Minibinder variants against lithostathine

Target, lithostathine: MTRNKYFILLSCLMVLSPSQGQEAEEDLPSARITCPEGSNAYSSYCYYFMEDHLSWAEADLFCQNMNSGYLVSVLSQAEGNFLASLIKESGTTAANVWIGLHDPKNNRRWHWSSGSLFLYKSWDTGYPNNSNRGYCVSVTSNSGYKKWRDNSCDAQLSFVCKFKA

Starting binder: DEERRERVAELIKINLKIVRRWAEREGVPDVEGFLASLELLRAAANDPSIPPMIRFIIANLLELIAEAKRMREQQ

The predicted pose of the binder on its target:
Amino acid sequence: MTRNKYFILLSCLMVLSPSQGQEAEEDLPSARITCPEGSNAYSSYCYYFMEDHLSWAEADLFCQNMNSGYLVSVLSQAEGNFLASLIKESGTTAANVWIGLHDPKNNRRWHWSSGSLFLYKSWDTGYPNNSNRGYCVSVTSNSGYKKWRDNSCDAQLSFVCKFKA
Amino acid sequence: DEERRERVAELIKINLKIVRRWAEREGVPDVEGFLASLELLRAAANDPSIPPMIRFIIANLLELIAEAKRMREQQ
């Protein structure tokens, strides 16, 4: 077992941030987005896969504390494919990973926590579950993290945040 | 606003939960003492031997604590 010791050093390692002051996120001309260390870039957003297990509401609130962040929305097949690759490359064994889709009124009307329109659908066969309803949505390992199922919002799952750099 | 205060308090609890779990896994000798010390948390946020995601979460926790203190001073 490695001796557990965190070093208190005189450290200038703040400069290890992927986002140095040289490249600030602005409208134009700097369209290039540099995502924080440990996150992944896709299109104009950054994505963090969080191994820690939280309820859907806790996960969404955590993600909102990032720059314009929320639990990941999946708005196209291409974005869904990127998300699946991100989760697989983490090496996780999680059976379910939270995404930002939920049914806040328990009426089978689905909403992204980001406020994005719900148009793209990727439900796994048999979901949403009509017999044992869940009101929050995860991607499943059985589908390679490409298809969705409804789950209890209180389930403690890993999750993905989507945010701006 | 009262909603913002509740949000900040809840965020502190969530970030503490994550950092506590990490500290327990790493075998930090006095986990609660570590979490209660702004000095130790700042040092950890800048320690390159600590995973980048944990450093990020500790930095977030420190900012939330500072915000909570500012809110109390403005009431």
């Amino acid at each position: 077992m490695t001796r557990n010791k965190y070093f208190i050093l005189l450290s200038c390692l703040m400069v290890l941030s992927p986002s140095q002051g040289q490249e600030a996120e602005e409208d134009l001309p700097s369209a290039r987005i540099t995502c924080p260390e440990g996150s992944n870039a896709y299109s104009s957003y950054c994505y963090y896969f969080m191994e820690d297990h939280l309820s859907w509401a806790e996960a969404d609130l955590f993600c909102q504390n990032m720059n314009s962040g929320y639990l990941v929305s999946v708005l196209s097949q291409a974005e869904g494919n990127f998300l699946a690759s991100l989760i697989k490359e983490s090496g996780t064994t999680a059976a379910n990973v939270w995404i930002g889709l939920h049914d806040p009124k328990n009426n089978r009307r689905w909403h992204w926590s980001s406020g994005s329109l719900f148009l793209y659908k990727s439900w796994d066969t048999g979901y949403p579950n009509n017999s044992n309803r869940g009101y929050c949505v995860s991607v499943t390992s059985n589908s390679g993290y490409k298809k969705w199922r409804d789950n209890s919002c209180d389930a403690q799952l890993s999750f993905v945040c989507k945010f701006k750099a | 606003d009262e909603e913002r205060r509740e949000r900040v308090a809840e965020l502190i609890k969530i970030n503490l939960k994550i950092v506590r779990r990490w500290a327990e896994r790493e075998g930090v000798p006095d986990v609660e003492g570590f979490l209660a010390s702004l000095e130790l948390l700042r040092a950890a946020a800048n320690d390159p031997s600590i995973p980048p995601m944990i450093r990020f979460i500790i930095a977030n926790l420190l900012e939330l604590i500072a915000e909570a203190k500012r809110m109390r001073e403005q009431q």

All structures and effects on binding here were computed, with each outcome judged from a predicted interface and none measured.

The first candidate made the change N15Y in binder helix 1, where the asparagine had rested against target F62. Predicted affinity showed no real departure from the start, which remained the working design. The tyrosine kept the F62 contact and added a hydrogen bond to target N65 as the binder shifted, but that bond apparently brought no net gain.

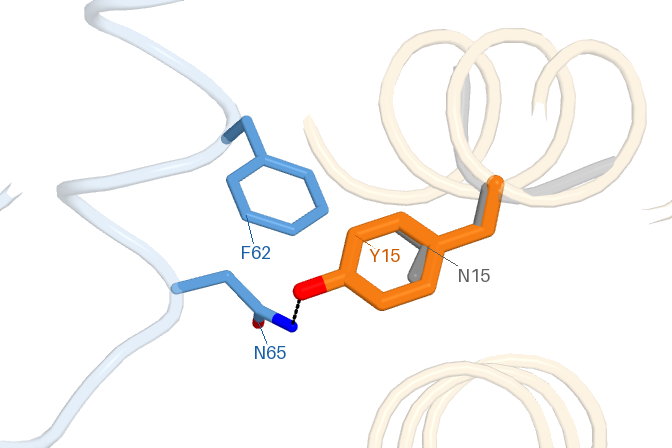
Binder N15Y beside target F62 and N65, with the old side chain gray, the new one orange and target residues blue. Throughout, dashed lines are the polar contacts of just the one model drawn; the description keeps to bonds found in a majority of the models.

The next candidate paired N15Y with F56L in helix 4. Binder N15 had touched target F62, and F56 had lain against target Y48 and M66. The pair appeared beneficial to predicted binding and entered the working design. In a shifted pose, Y15 met target F62, N65 and M66 and hydrogen-bonded to N65, while L56 touched only M66. Binder K17, I18 and M53 gained contacts with target L54, M50 and G38, respectively, though losses elsewhere included binder R21's salt bridge to target D52. Since N15Y alone had made little difference, the smaller leucine may have let the tyrosine settle more fully onto the target.

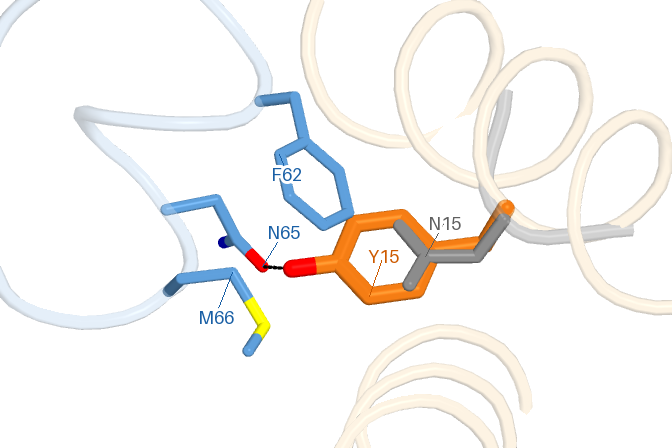
Binder N15Y with target F62, N65 and M66.

Y15N then removed the ring that lay across target F62, N65 and M66, leaving binder L56 in place. The binder ended up with weaker predicted binding, so Y15 stayed. Asparagine only grazed those residues, and a new hydrogen bond from binder N60 to target N65 did not compensate. This suggested that the tyrosine did contribute once leucine occupied position 56.

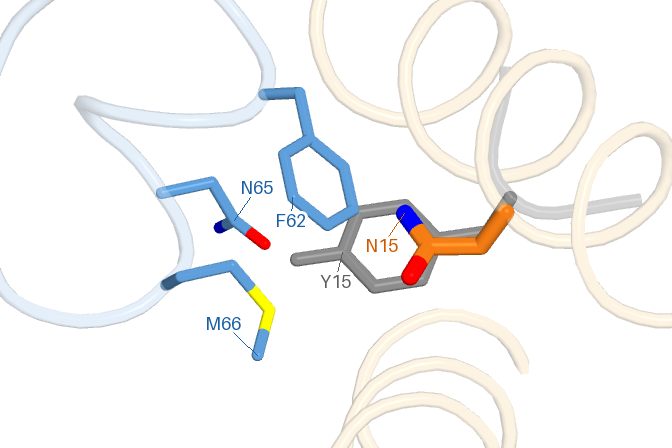
Binder Y15N with target F62, N65 and M66.

L11V and N60F came together. Binder L11 had sat against target L61 and N65, while N60 had only brushed target N65 and M66. Predicted affinity declined steeply from the working design. V11 kept the same partners and F60 met target M66, but the binder moved and Y15 lost its hold on N65 and M66, including the hydrogen bond. The new ring may have crowded the tyrosine out, although neither change was tested alone.

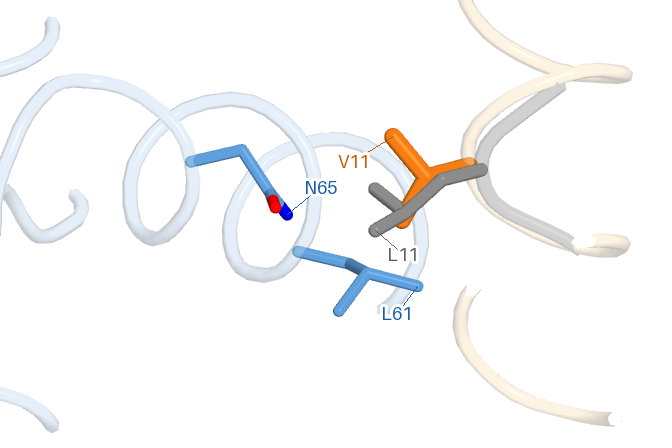
Binder L11V with target L61 and N65, the old binder overlaid on the new pose.

M53H replaced a helix 4 methionine that had rested on target G38 and Y48. It appeared detrimental to modelled binding and was dropped. Histidine made only glancing contact with target Y48 and M50, and in the altered pose binder I18 left target M50 and binder I57 left target M66. A rigid, more polar ring probably fitted this surface less well than the flexible methionine.

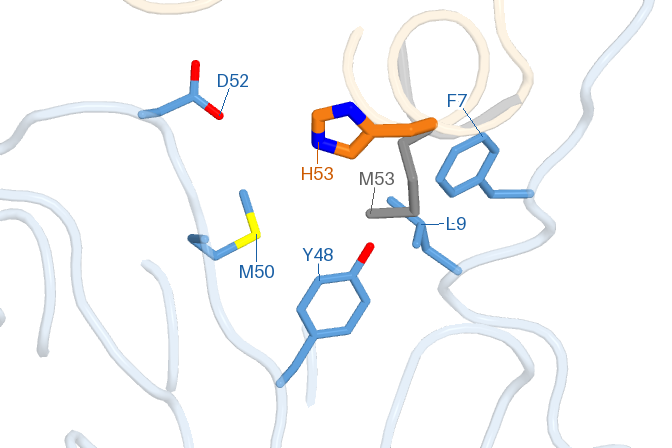
Binder M53H near target Y48, M50 and D52, the old binder overlaid on the new pose.

Another candidate combined I14L and Y15W in helix 1. Binder I14 had contacted target L54, E58 and F62, and Y15 had covered target F62, N65 and M66. With both changes, the binder was predicted to bind worse. L14 added target L61, and W15 kept the tyrosine's neighbours without its hydrogen bond to N65. Binder R21 regained target D52, but binder I18 lost target M50. Either the missing bond or the altered side-chain shapes could have been responsible.

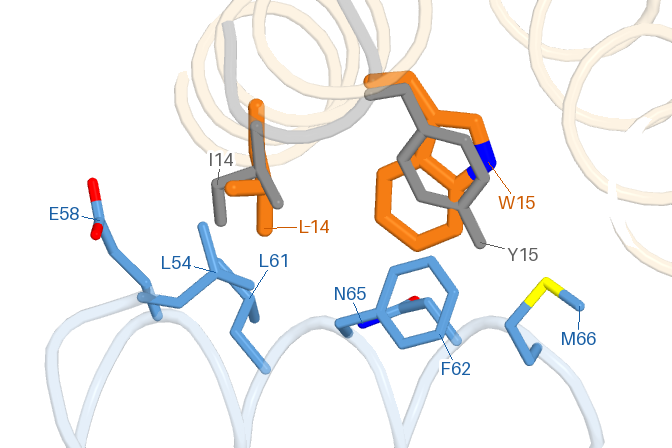
Binder I14L and Y15W with target L54, E58, L61, F62, N65 and M66.

R7V and I14H changed a helix 1 arginine that had leaned on target L61 and the isoleucine lying against target L54, E58 and F62. Computed affinity fell far below that of the working design. The binder could not be placed reliably, so no new contacts could be read. A polar histidine on this largely hydrophobic patch was a plausible cause, but R7V could not be excluded.

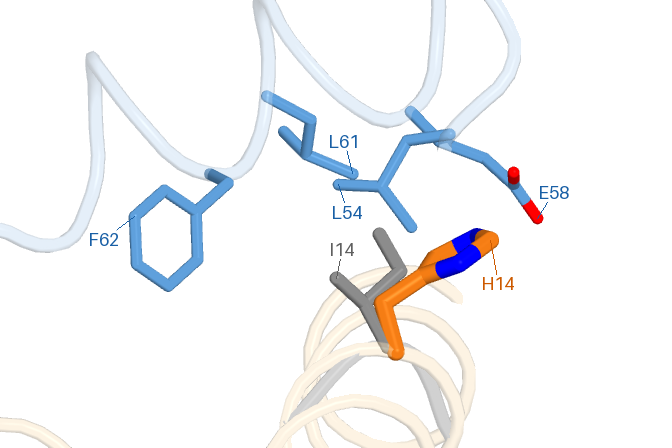
Binder I14H with target L54, E58, L61 and F62, the variant overlaid on the earlier design's pose.

R25K and E26M in helix 1 were tried with P52Y in helix 4. Binder R25 had scarcely reached target D52, E26 had no consistent partner, and P52 had touched target E37. The set appeared favorable for predicted binding, and all three were carried forward. K25 formed a salt bridge with target E51, Y52 lay against target P36, and binder R21 recovered its salt bridge to target D52. M26 made no lasting contact. Better charge pairing or an aromatic ring against proline could have helped, but the effects were not separated.

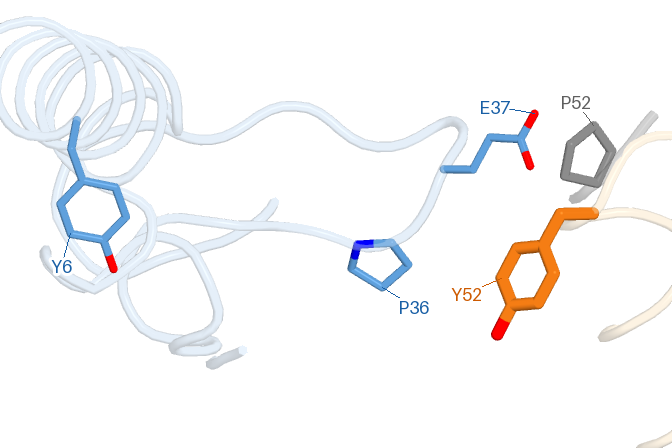
Binder P52Y with target Y6, P36 and E37.

Y15N was applied to this new working design, where the tyrosine still spanned target F62, N65 and M66. The binder came out worse in predicted binding, and the change was discarded. The pose moved and N15 hardly reached the patch, while binder N60 picked up target M66 and a hydrogen bond to N65. A small amide nearby seemed a poor substitute for a broad ring.

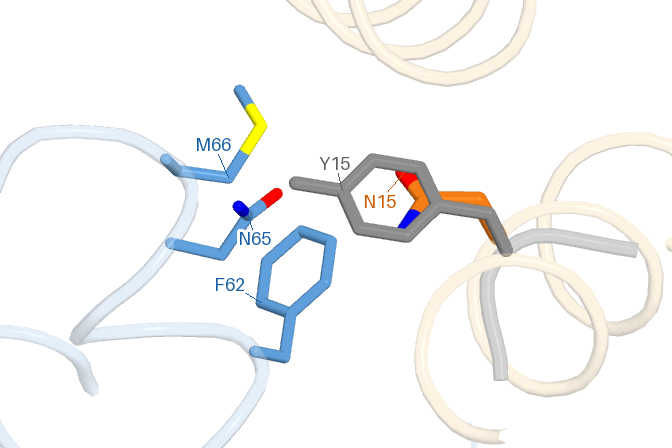
Binder Y15N beside target F62, N65 and M66.

I14N altered the binder isoleucine that now contacted target L54, E58, L61 and F62. Predicted affinity dropped sharply from the working design. Asparagine kept only L54 and E58. Binder K17 lost its contact with target L54 and its salt bridge to E58, gaining a hydrogen bond to the backbone of target H53. Losing nonpolar cover over L61 and F62 was a likely cost.

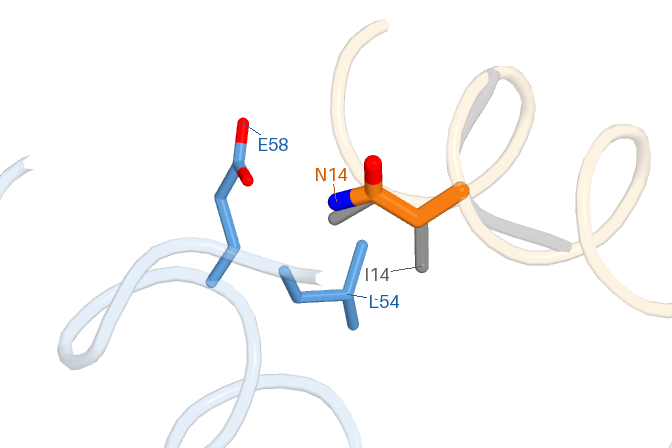
Binder I14N with target L54 and E58, the old binder overlaid on the new pose.

I14L, on its own, replaced the same isoleucine amid target L54, E58, L61 and F62. It appeared strongly detrimental to computed binding, so I14 remained. Leucine lost L61, the binder shifted, and binder M53 came off target G38. Because leucine is similar in size and hydrophobicity, the site probably depended on isoleucine's shape, with its branch close to the backbone.

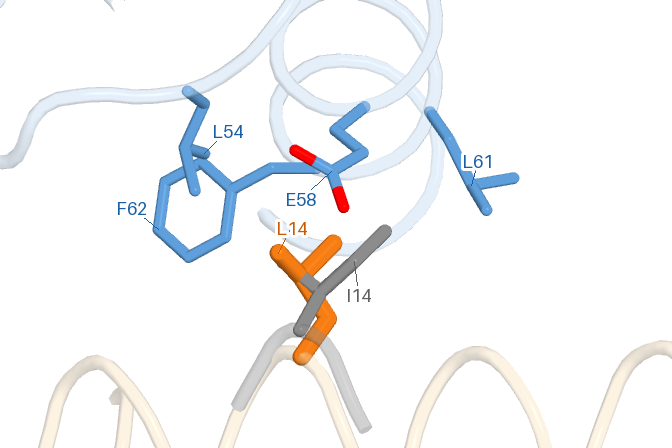
Binder I14L with target L54, E58, L61 and F62.

K25R restored arginine where the binder's lysine had paired with target E51. The binder was predicted to bind about as well as before, and K25 was retained. Arginine made the same salt bridge, although the pose moved and binder R21 parted from target D52. Either positive side chain seemed adequate, suggesting that the earlier three-change gain owed more to P52Y, E26M or both.

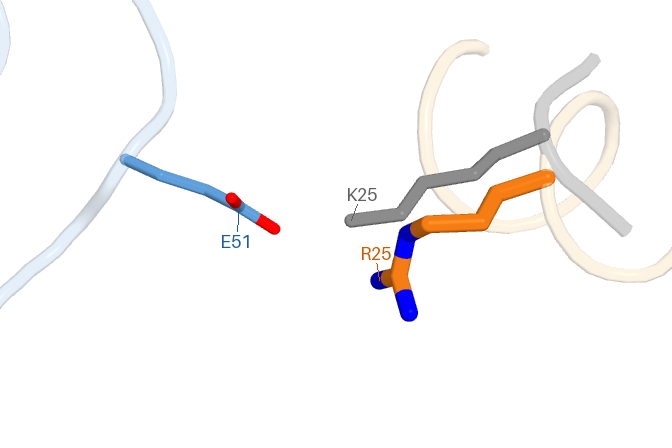
Binder K25R with target E51.

I54Q changed a helix 4 isoleucine that had no stable contact with the target. Predicted affinity improved over the working design, and Q54 was adopted. Glutamine made no stable contact either, so the contacts did not explain the gain.

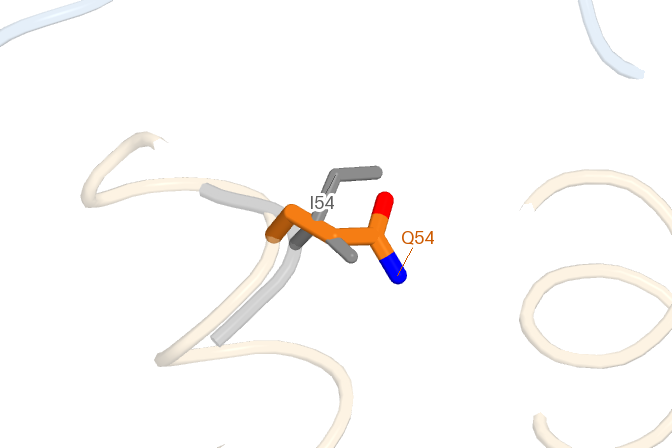
Binder I54Q, with no target residue close enough to be drawn.

S49W and Y52W were introduced together. Binder S49, in a loop, had grazed target Y6, and Y52 had rested on target P36 and E37. The pair appeared harmful to predicted binding and was not kept. W49 found no regular partner, W52 kept the tyrosine's contacts, and binder R21 came against target E51. The extra bulk reached no new target residues, but the source of the decline was unclear.

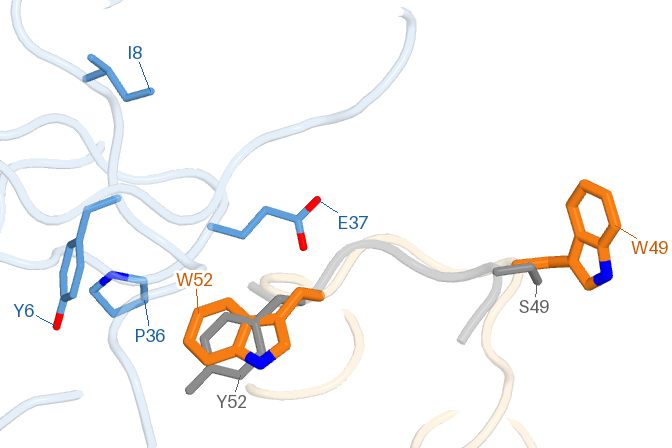
Binder Y52W and S49W with target Y6, I8, P36 and E37.

Y15N was next combined with I50L. Binder Y15 had held target F62, N65 and M66, while the loop residue I50 had lightly touched target L9. With these changes, the binder ended up far worse in modelled binding. N15 retained only F62 and L50 had no persistent contact, while binder N60 again engaged target N65 and M66 in a shifted pose. The earlier reversions pointed to the lost tyrosine, though I50L may have added to the damage.

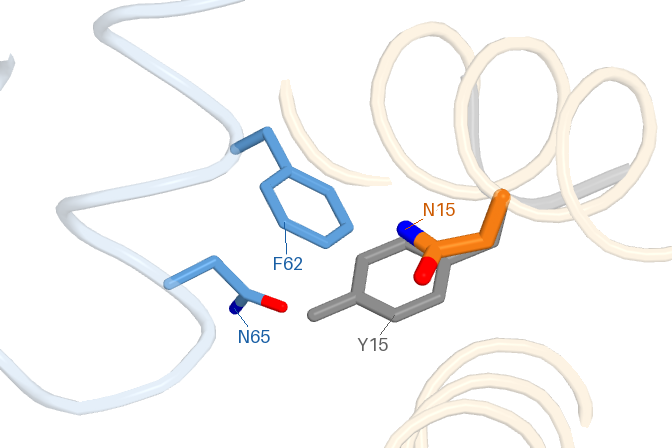
Binder Y15N with target F62 and N65, the old binder overlaid on the new pose.

S49M replaced the binder's loop serine at the fringe of target Y6. Expected affinity stayed about level with the working design, which kept S49. Methionine made no sustained contact, and binder R21 gained one with target E51. This loop position seemed to contribute little directly.

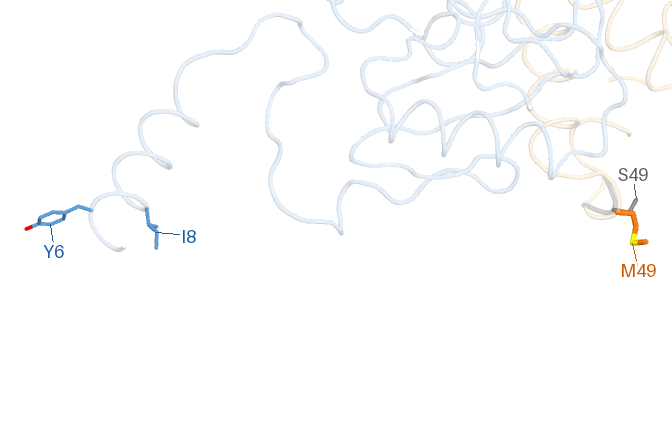
Binder S49M with target Y6 and I8.

P51H and M53N changed a binder loop proline that had sat on target Y6 and the methionine against target G38 and Y48. Together they appeared detrimental to predicted binding and were set aside. H51 had no steady partner, N53 only skimmed target E37, Y48 and M66, and binder Y15 lost target M66 as the pose moved. The result fitted a preference for methionine at 53, as M53H had suggested, but the lost proline could also have mattered.

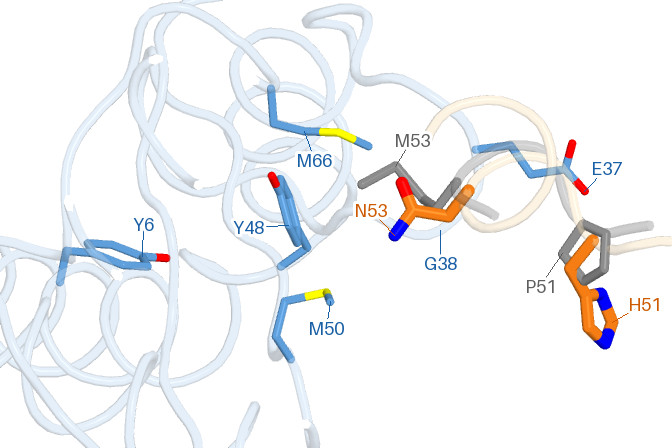
Binder M53N and P51H with target Y6, E37, G38, Y48, M50 and M66.

The best design overall carried N15Y, R25K, E26M, P52Y, I54Q and F56L. It was predicted to bind far better than the start, with a confidently modelled interface.

Final binder: DEERRERVAELIKIYLKIVRRWAEKMGVPDVEGFLASLELLRAAANDPSIPYMQRLIIANLLELIAEAKRMREQQ

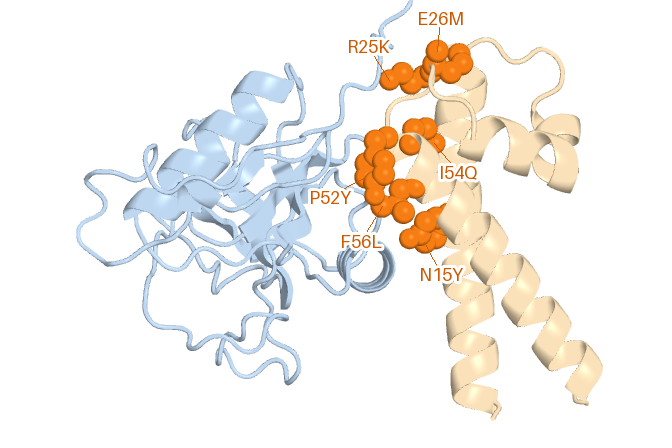
The whole final complex, with the target pale blue, the binder pale orange and side chains that differ from the start as orange spheres.

The predictions favored a binder that covered the target's helical patch of L61, F62, N65 and M66, along with nearby L54, with closely fitted, mostly nonpolar side chains. Binder position 14 did best as isoleucine, and position 15 as tyrosine, which supplied both a broad ring and a hydrogen bond to target N65. That tyrosine worked better with leucine than phenylalanine at binder 56. Methionine at binder 53 suited target G38 and Y48. Binder I18 and I57 also lay over target M50 and F62, although neither was varied.

Around this core, the favored design placed a positive side chain at binder 25 near target E51, with lysine and arginine about equal. It also had binder P51 on target Y6 and binder Y52 on target P36 and E37, though their individual contributions were not isolated. Glutamine was preferred to isoleucine at binder 54 without an evident contact. The predictions argued against asparagine or even leucine at binder 14, giving up the tyrosine at 15, and histidine at 53. Less certainly, because they came in pairs of changes, they also disfavored histidine at 14, asparagine at 53, phenylalanine at 60 and tryptophans at 49 and 52.